# Shaping a minibinder against a HicB antitoxin

An aspartate sits in a loop of the target, its negative charge right beside a glycine that has no side chain to shield the backbone. Nearby strands and a helical patch complete this site on a type II toxin-antitoxin system HicB family antitoxin from Lactobacillaceae.

Target sequence: MTQDQILVYPTIFEKNTDDPSGYYYTVTSPNIDGMVTEGTTRAEAALMAVDAIATMLDGEVYPPAQDPSDWQLAANESIVTLPLT

Starting minibinder, 86 residues: MKFEKILEKLRKKYSDEIVDIVMEIVEEVIKNSPELKKKADKVSPKLWEKFLKELLRQLEEELPSSPKFFERIIVNFLKVAAKKNQ

Folding the sequences together gives this model.
Amino acid sequence: MTQDQILVYPTIFEKNTDDPSGYYYTVTSPNIDGMVTEGTTRAEAALMAVDAIATMLDGEVYPPAQDPSDWQLAANESIVTLPLT
Amino acid sequence: MKFEKILEKLRKKYSDEIVDIVMEIVEEVIKNSPELKKKADKVSPKLWEKFLKELLRQLEEELPSSPKFFERIIVNFLKVAAKKNQ
């Protein structure tokens, strides 16, 4: 039985600290064309990103999950794998 | 649309051709749908810049897709970006 009940996608969290109002996170994914959202905490950004994954893929053919090990990350970027719900 | 400053930045990094193609599609999507125009008006310039940079980066790295594919991406972005707490 080959069963993937939860699809997951790697995303990139970018911590932006050069804003006069404080710092915030932008979330993108090279795996999901055009996905971008943001949050003022990692938790909020993650919640927004989970919703963005679902919204961006609604009605689409789901792309295969990519291997982010080859992605070139800036010093303020990190990989967070999030579910499609 | 208030994209002039964003476009100046994008044209320094990407070819005018690819930027023009993307912006034509964005403007067509918004022009043809009052609902999408309302959503687009809620999107901050900062979020627009991030989206357009990401879209251009992905387009430049992949073979060109049909305009319909980009229209769907733009529509879905507007749904994401117009949700609460933007």
């Amino acid at each position: 039985m080959t069963q993937d009940q939860i699809l997951v996608y790697p995303t990139i969290f970018e911590k932006n600290t050069d804003d006069p109002s404080g710092y915030y996170y932008t979330v993108t994914s090279p795996n999901i064309d055009g996905m971008v959202t943001e949050g003022t905490t990692r938790a909020e950004a993650a919640l927004m990103a989970v919703d963005a994954i679902a919204t961006m893929l609604d009605g689409e053919v789901y792309p295969p999950a990519q291997d982010p090990s080859d992605w070139q990350l800036a010093a303020n970027e990190s990989i967070v794998t999030l579910p499609l719900t | 649309m208030k994209f002039e400053k964003i476009l100046e930045k994008l044209r320094k990094k990407y070819s005018d051709e690819i930027v023009d193609i993307v912006m034509e599609i964005v403007e067509e999507v918004i022009k043809n749908s009052p609902e999408l125009k309302k959503k687009a008006d809620k999107v901050s310039p900062k979020l627009w810049e991030k989206f357009l940079k990401e879209l251009l980066r992905q387009l430049e790295e992949e073979l060109p897709s049909s305009p319909k594919f980009f229209e769907r991406i733009i529509v879905n972005f507007l749904k994401v970006a117009a949700k609460k707490n933007q």

Every structure and binding outcome here is predicted by computer, not measured. Each design adds one binder mutation to the baseline, the best design so far. Binder helix 4 crosses the target's strands, helix 5 meets the helical patch, and both reach the loop aspartate, Asp33.

## The middle of helix 4

Problem: Binder Phe51 rests against target Gly34 and Val36. What follows from mutating Phe51 to Lys?

Solution: Predicted binding is weaker, and no reliable pose emerges. A charged amine probably suits this nonpolar contact poorly.

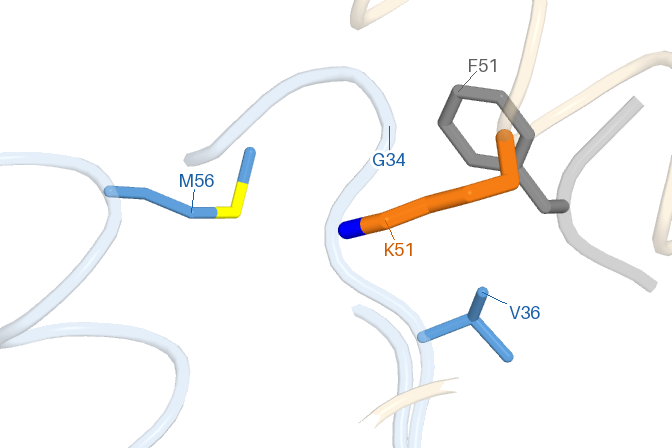
Phe51 to Lys, with the old side chain gray, the new one orange, and target Gly34, Val36 and Met56 blue. Dashes in these pictures mark polar contacts in a single prediction; only those that persist from model to model count as bonds in the text.

## Along helix 5

Problem: Binder Lys83 forms a salt bridge with target Asp51 and a hydrogen bond with Thr55. How does Lys83 to Tyr fare?

Solution: The design has weaker predicted binding and an uncertain placement. Tyrosine can donate a hydrogen bond but lacks the charge that likely matters beside Asp51.

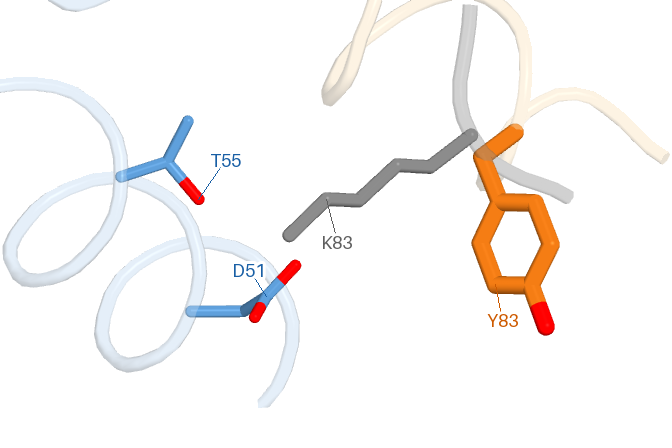
Lys83 to Tyr, beside target Asp51 and Thr55.

Problem: With that lysine still paired to target Asp51, what about Lys83 to Trp?

Solution: Again predicted binding is weaker, without a dependable pose. A larger ring apparently cannot replace the charge pair either.

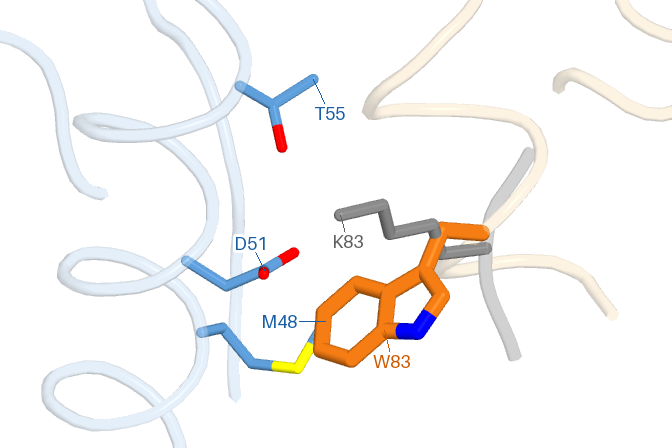
Lys83 to Trp, with target Met48, Asp51 and Thr55.

Problem: Binder Ile73 leans on target Asp33. What does Ile73 to His do?

Solution: It weakens predicted binding. The binder cannot be placed with confidence, so contacts offer no explanation.

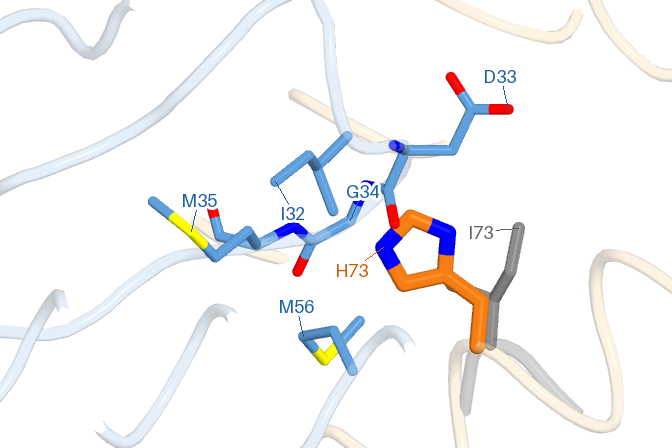
Ile73 to His, overlaid on the baseline pose near target Asp33, Gly34 and Met56.

Problem: Binder Asn76 touches target Met56. What comes of Asn76 to Gln?

Solution: Predicted binding is stronger, and this design becomes the baseline. Gln76 keeps the Met56 contact and hydrogen-bonds to the target backbone at Thr55 and Asp58, probably because an extra methylene extends the amide's reach. Elsewhere, binder Lys50 gains a hydrogen bond to target Asn16, while binder Glu54 replaces it against Val36.

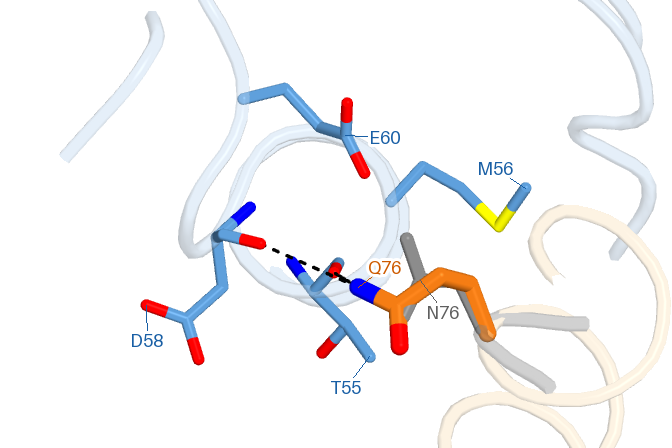
Asn76 to Gln, with target Thr55, Met56, Asp58 and Glu60.

Problem: Binder Ile73 still lies beside target Asp33. How does Ile73 to Val compare?

Solution: Predicted binding is far weaker, with no trustworthy pose. Valine is just one carbon smaller, which suggests that the exact fit matters.

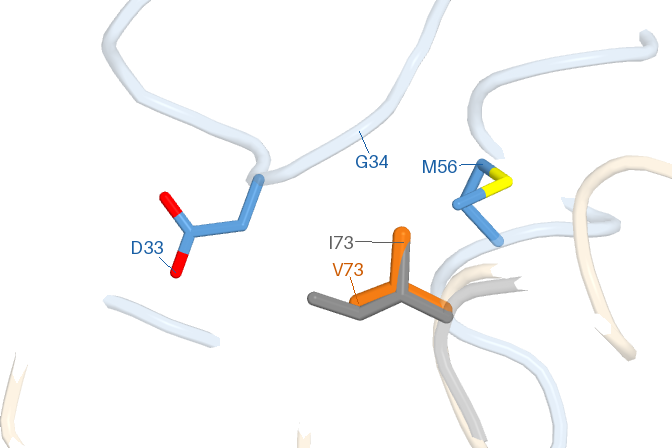
Ile73 to Val, overlaid on the baseline pose near target Asp33, Gly34 and Met56.

Problem: Binder Phe77 only grazes target Val36 and Met56. What happens with Phe77 to His?

Solution: Much weaker predicted binding results, and the pose becomes uncertain. Such light contacts hardly explain this, though the hydrophobic ring may support the binder's own packing.

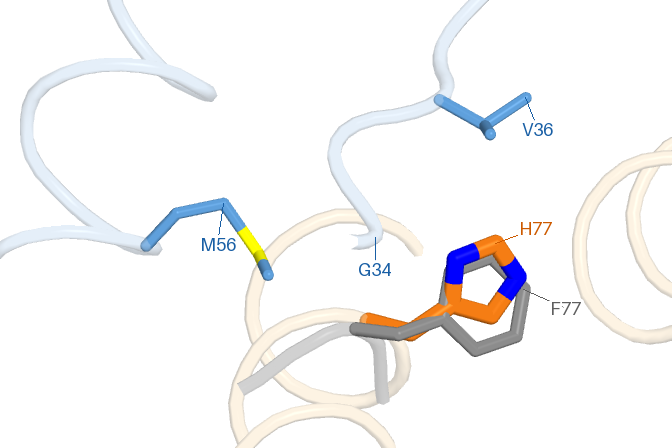
Phe77 to His, overlaid on the baseline pose near target Gly34, Val36 and Met56.

## The target's strands and neighbouring loops

Problem: Binder Lys46, on helix 4, lies against target Tyr24. What is the effect of Lys46 to Arg?

Solution: The mutation strengthens predicted binding and joins Gln76 in the baseline. Arg46 stays on Tyr24 and forms salt bridges with target Asp19 and Glu38. Its broad guanidinium group likely spans these acids better than lysine's amine.

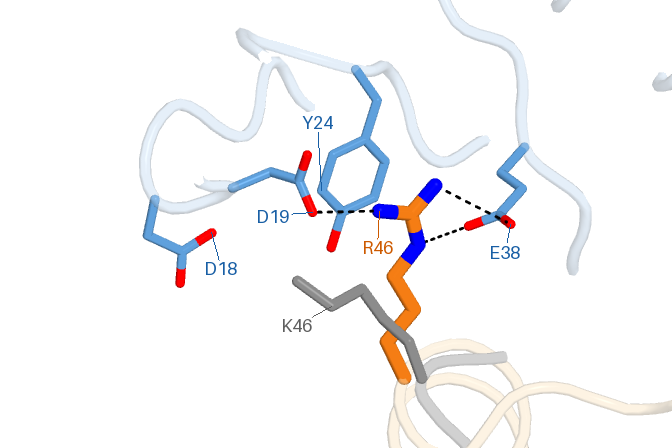
Lys46 to Arg, with target Asp19, Tyr24 and Glu38.

Problem: Binder Ile73 now just brushes target Asp33, Gly34 and Met56. What does Ile73 to Lys bring?

Solution: Predicted binding is far weaker. Lys73 meets Asp33 and hydrogen-bonds to its backbone, and binder Gln76 bonds to target Glu60. However, binder Leu59 leaves Asp33, and binder Gln58 loses its hydrogen bonds to the target backbone at Ser29 and Gly34. These losses plausibly outweigh the gains.

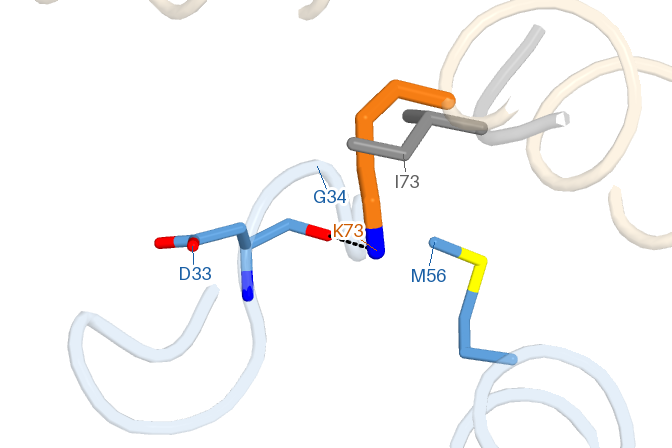
Ile73 to Lys, with target Asp33, Gly34 and Met56.

Problem: Binder Phe51 covers target Gly34 and Val36. How does Phe51 to Met turn out?

Solution: Predicted binding becomes much weaker. Methionine scarcely reaches either residue. Although binder Ile73 settles on Asp33, binder Glu54 leaves target Thr28 and Gln58 loses its backbone bonds. Together with the lysine result, this suggests a need for the ring's shape as well as its hydrophobicity.

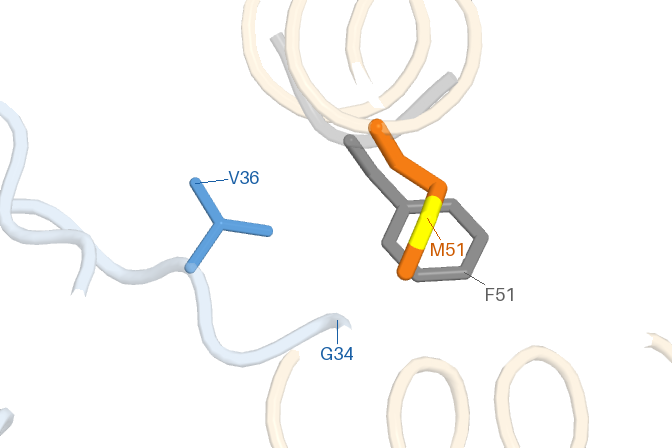
Phe51 to Met, beside target Gly34 and Val36.

Problem: Given binder Ile73's light contact with target Asp33, Gly34 and Met56, what follows from Ile73 to Leu?

Solution: Weaker predicted binding follows. Leu73 presses on Asp33 and helix 4 rearranges its strand contacts, but binder Gln58 again loses its backbone bonds. Different branching may shift how the helices sit.

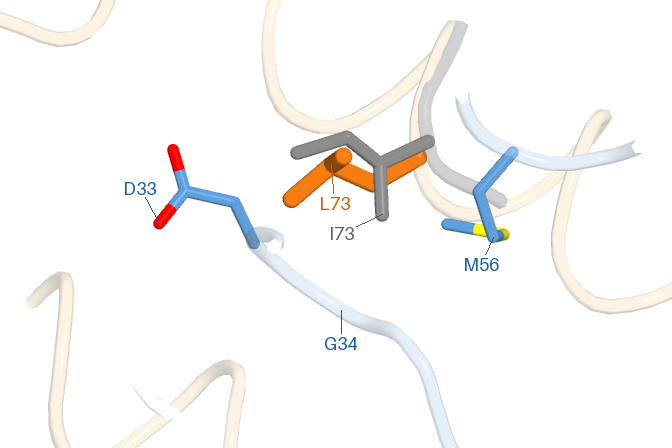
Ile73 to Leu, with target Asp33, Gly34 and Met56.

Problem: Binder Lys50, on helix 4, pairs with target Glu14, hydrogen-bonds to Asn16 and touches Thr26. What does Lys50 to Ser do?

Solution: Predicted binding weakens. Serine only skims target Thr26 and Val36, and seems too short to replace the charged lysine. Binder Ile73 gains contact with the Asp33 loop, while Phe51 leaves target Gly34 and Gln58's backbone bonds disappear.

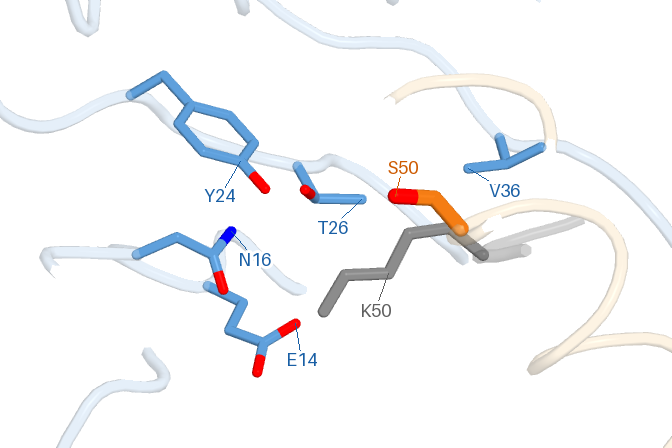
Lys50 to Ser, with target Glu14, Asn16, Thr26 and Val36.

Problem: Binder Leu47, on helix 4, sits against target Thr37 and Glu38. What about Leu47 to Thr?

Solution: The design shows far weaker predicted binding and no settled pose. A shorter, more polar side chain probably cannot cover this strand as leucine does.

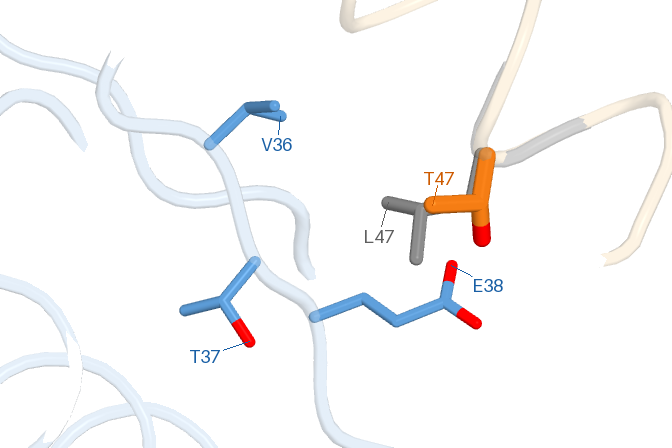
Leu47 to Thr, overlaid on the baseline pose near target Val36, Thr37 and Glu38.

Problem: Binder Arg46 bridges target Asp19 and Glu38 while resting on Tyr24. How does Arg46 to Tyr fare?

Solution: Predicted binding is much weaker. Tyrosine hardly contacts Asp19, and the missing salt bridges are the likely cause. Binder Ile73 gains packing on target Asp33, while Lys83 loses packing on Asp51.

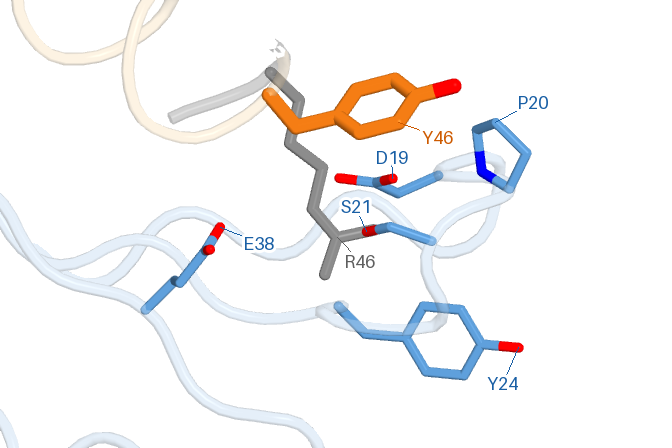
Arg46 to Tyr, with target Asp19, Tyr24 and Glu38.

Problem: Binder Phe69, on helix 5, makes glancing contact with target Asp33. What comes of Phe69 to Arg?

Solution: Predicted binding grows stronger, so Arg69 enters the baseline alongside Arg46 and Gln76. It forms a salt bridge with Asp33, whose carboxylate presumably prefers a positive partner to a nonpolar ring.

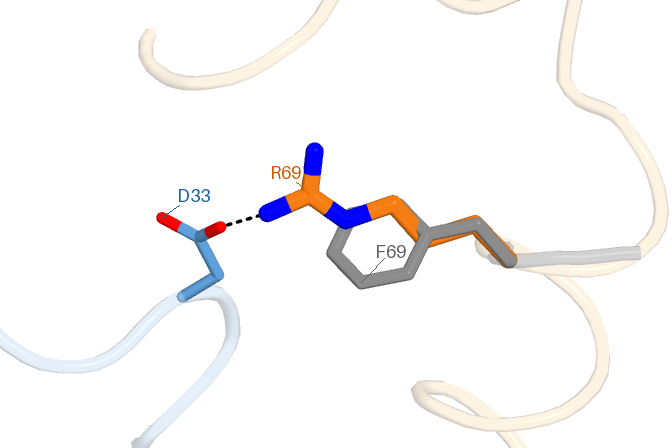
Phe69 to Arg, beside target Asp33.

Problem: Binder Arg46 still engages target Asp19, Glu38 and Tyr24. What happens with Arg46 to Met?

Solution: This makes predicted binding far weaker. Methionine merely brushes Asp19 and Tyr24, and binder Leu47 leaves target Thr37. As with tyrosine, bulk without charge appears insufficient.

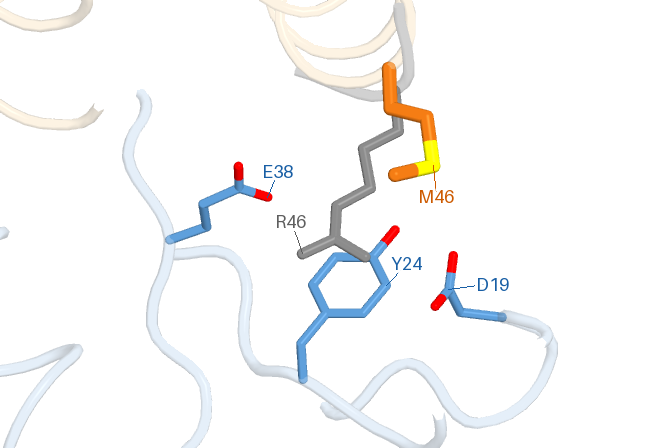
Arg46 to Met, with target Asp19, Tyr24 and Glu38.

## Where helix 5 faces Val36 and Asp33

Problem: Binder Ala81 has no consistent contact with the target. What does Ala81 to Ile change?

Solution: Predicted binding is weaker. Isoleucine just grazes target Val36, and binder Leu47 loses contact with Thr37. The added bulk may nudge helix 4.

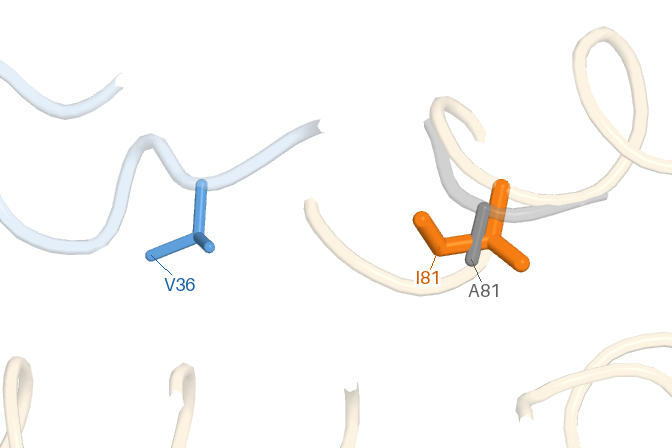
Ala81 to Ile, beside target Val36.

Problem: Binder Ile73 still skims target Asp33, Gly34 and Met56. How does Ile73 to Leu fare with Arg69 present?

Solution: Here predicted binding is far weaker. Leu73 rests on Asp33, and binder Leu47 and Phe77 meet target Val36. But binder Glu54 leaves Thr28 and Val36 and approaches the like-charged Asp33, while Gln58 loses its bond to target Ser29. Charge repulsion may add to the cost of the altered shape.

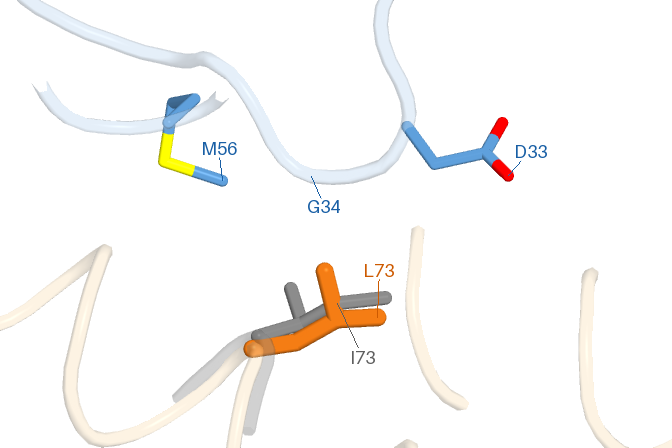
Ile73 to Leu, near target Asp33, Gly34 and Met56.

## The whole interface

The best design combines Lys46 to Arg, Phe69 to Arg and Asn76 to Gln. Its predicted binding is far stronger than the starting design's, and its interface is modelled with confidence.

Final sequence: MKFEKILEKLRKKYSDEIVDIVMEIVEEVIKNSPELKKKADKVSPRLWEKFLKELLRQLEEELPSSPKRFERIIVQFLKVAAKKNQ

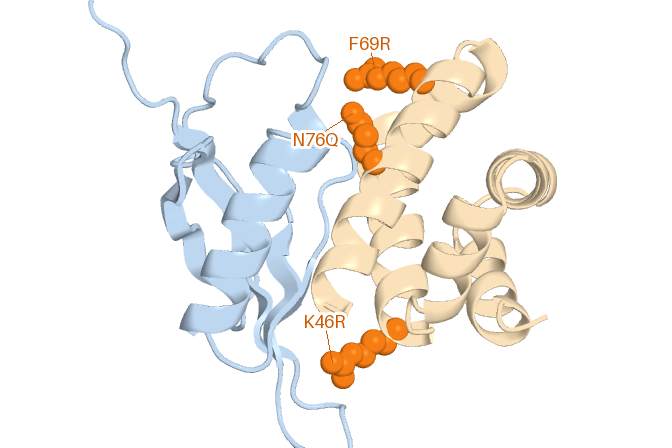
The final complex, with the target pale blue, the binder pale orange and the mutated side chains as orange spheres.

The predictions favor positive binder side chains facing the target's acids: Arg46 at Asp19 and Glu38, Lys50 at Glu14, Arg69 at Asp33, and Lys83 at Asp51. They also favor an aromatic Phe51 over target Gly34 and Val36, a hydrophobic Leu47 against Thr37 and Glu38, and an amide at binder position 76 long enough to reach the backbone of Asp58.

Other modelled contacts are not tested by mutation: binder Arg72 pairs with target Glu60, Val80 covers Ala52, Thr55 and Met56, and Gln58 bonds to the backbone at Ser29 and Gly34. Losing those Gln58 bonds repeatedly accompanies weaker predicted binding.

The changes to avoid, on these predictions, are removing charge at binder positions 46, 50 or 83, replacing Leu47 or Phe51, and adding bulk at Ala81. Binder Ile73 and Phe77 are also best kept: although they touch the target only lightly, every replacement tried weakens predicted binding.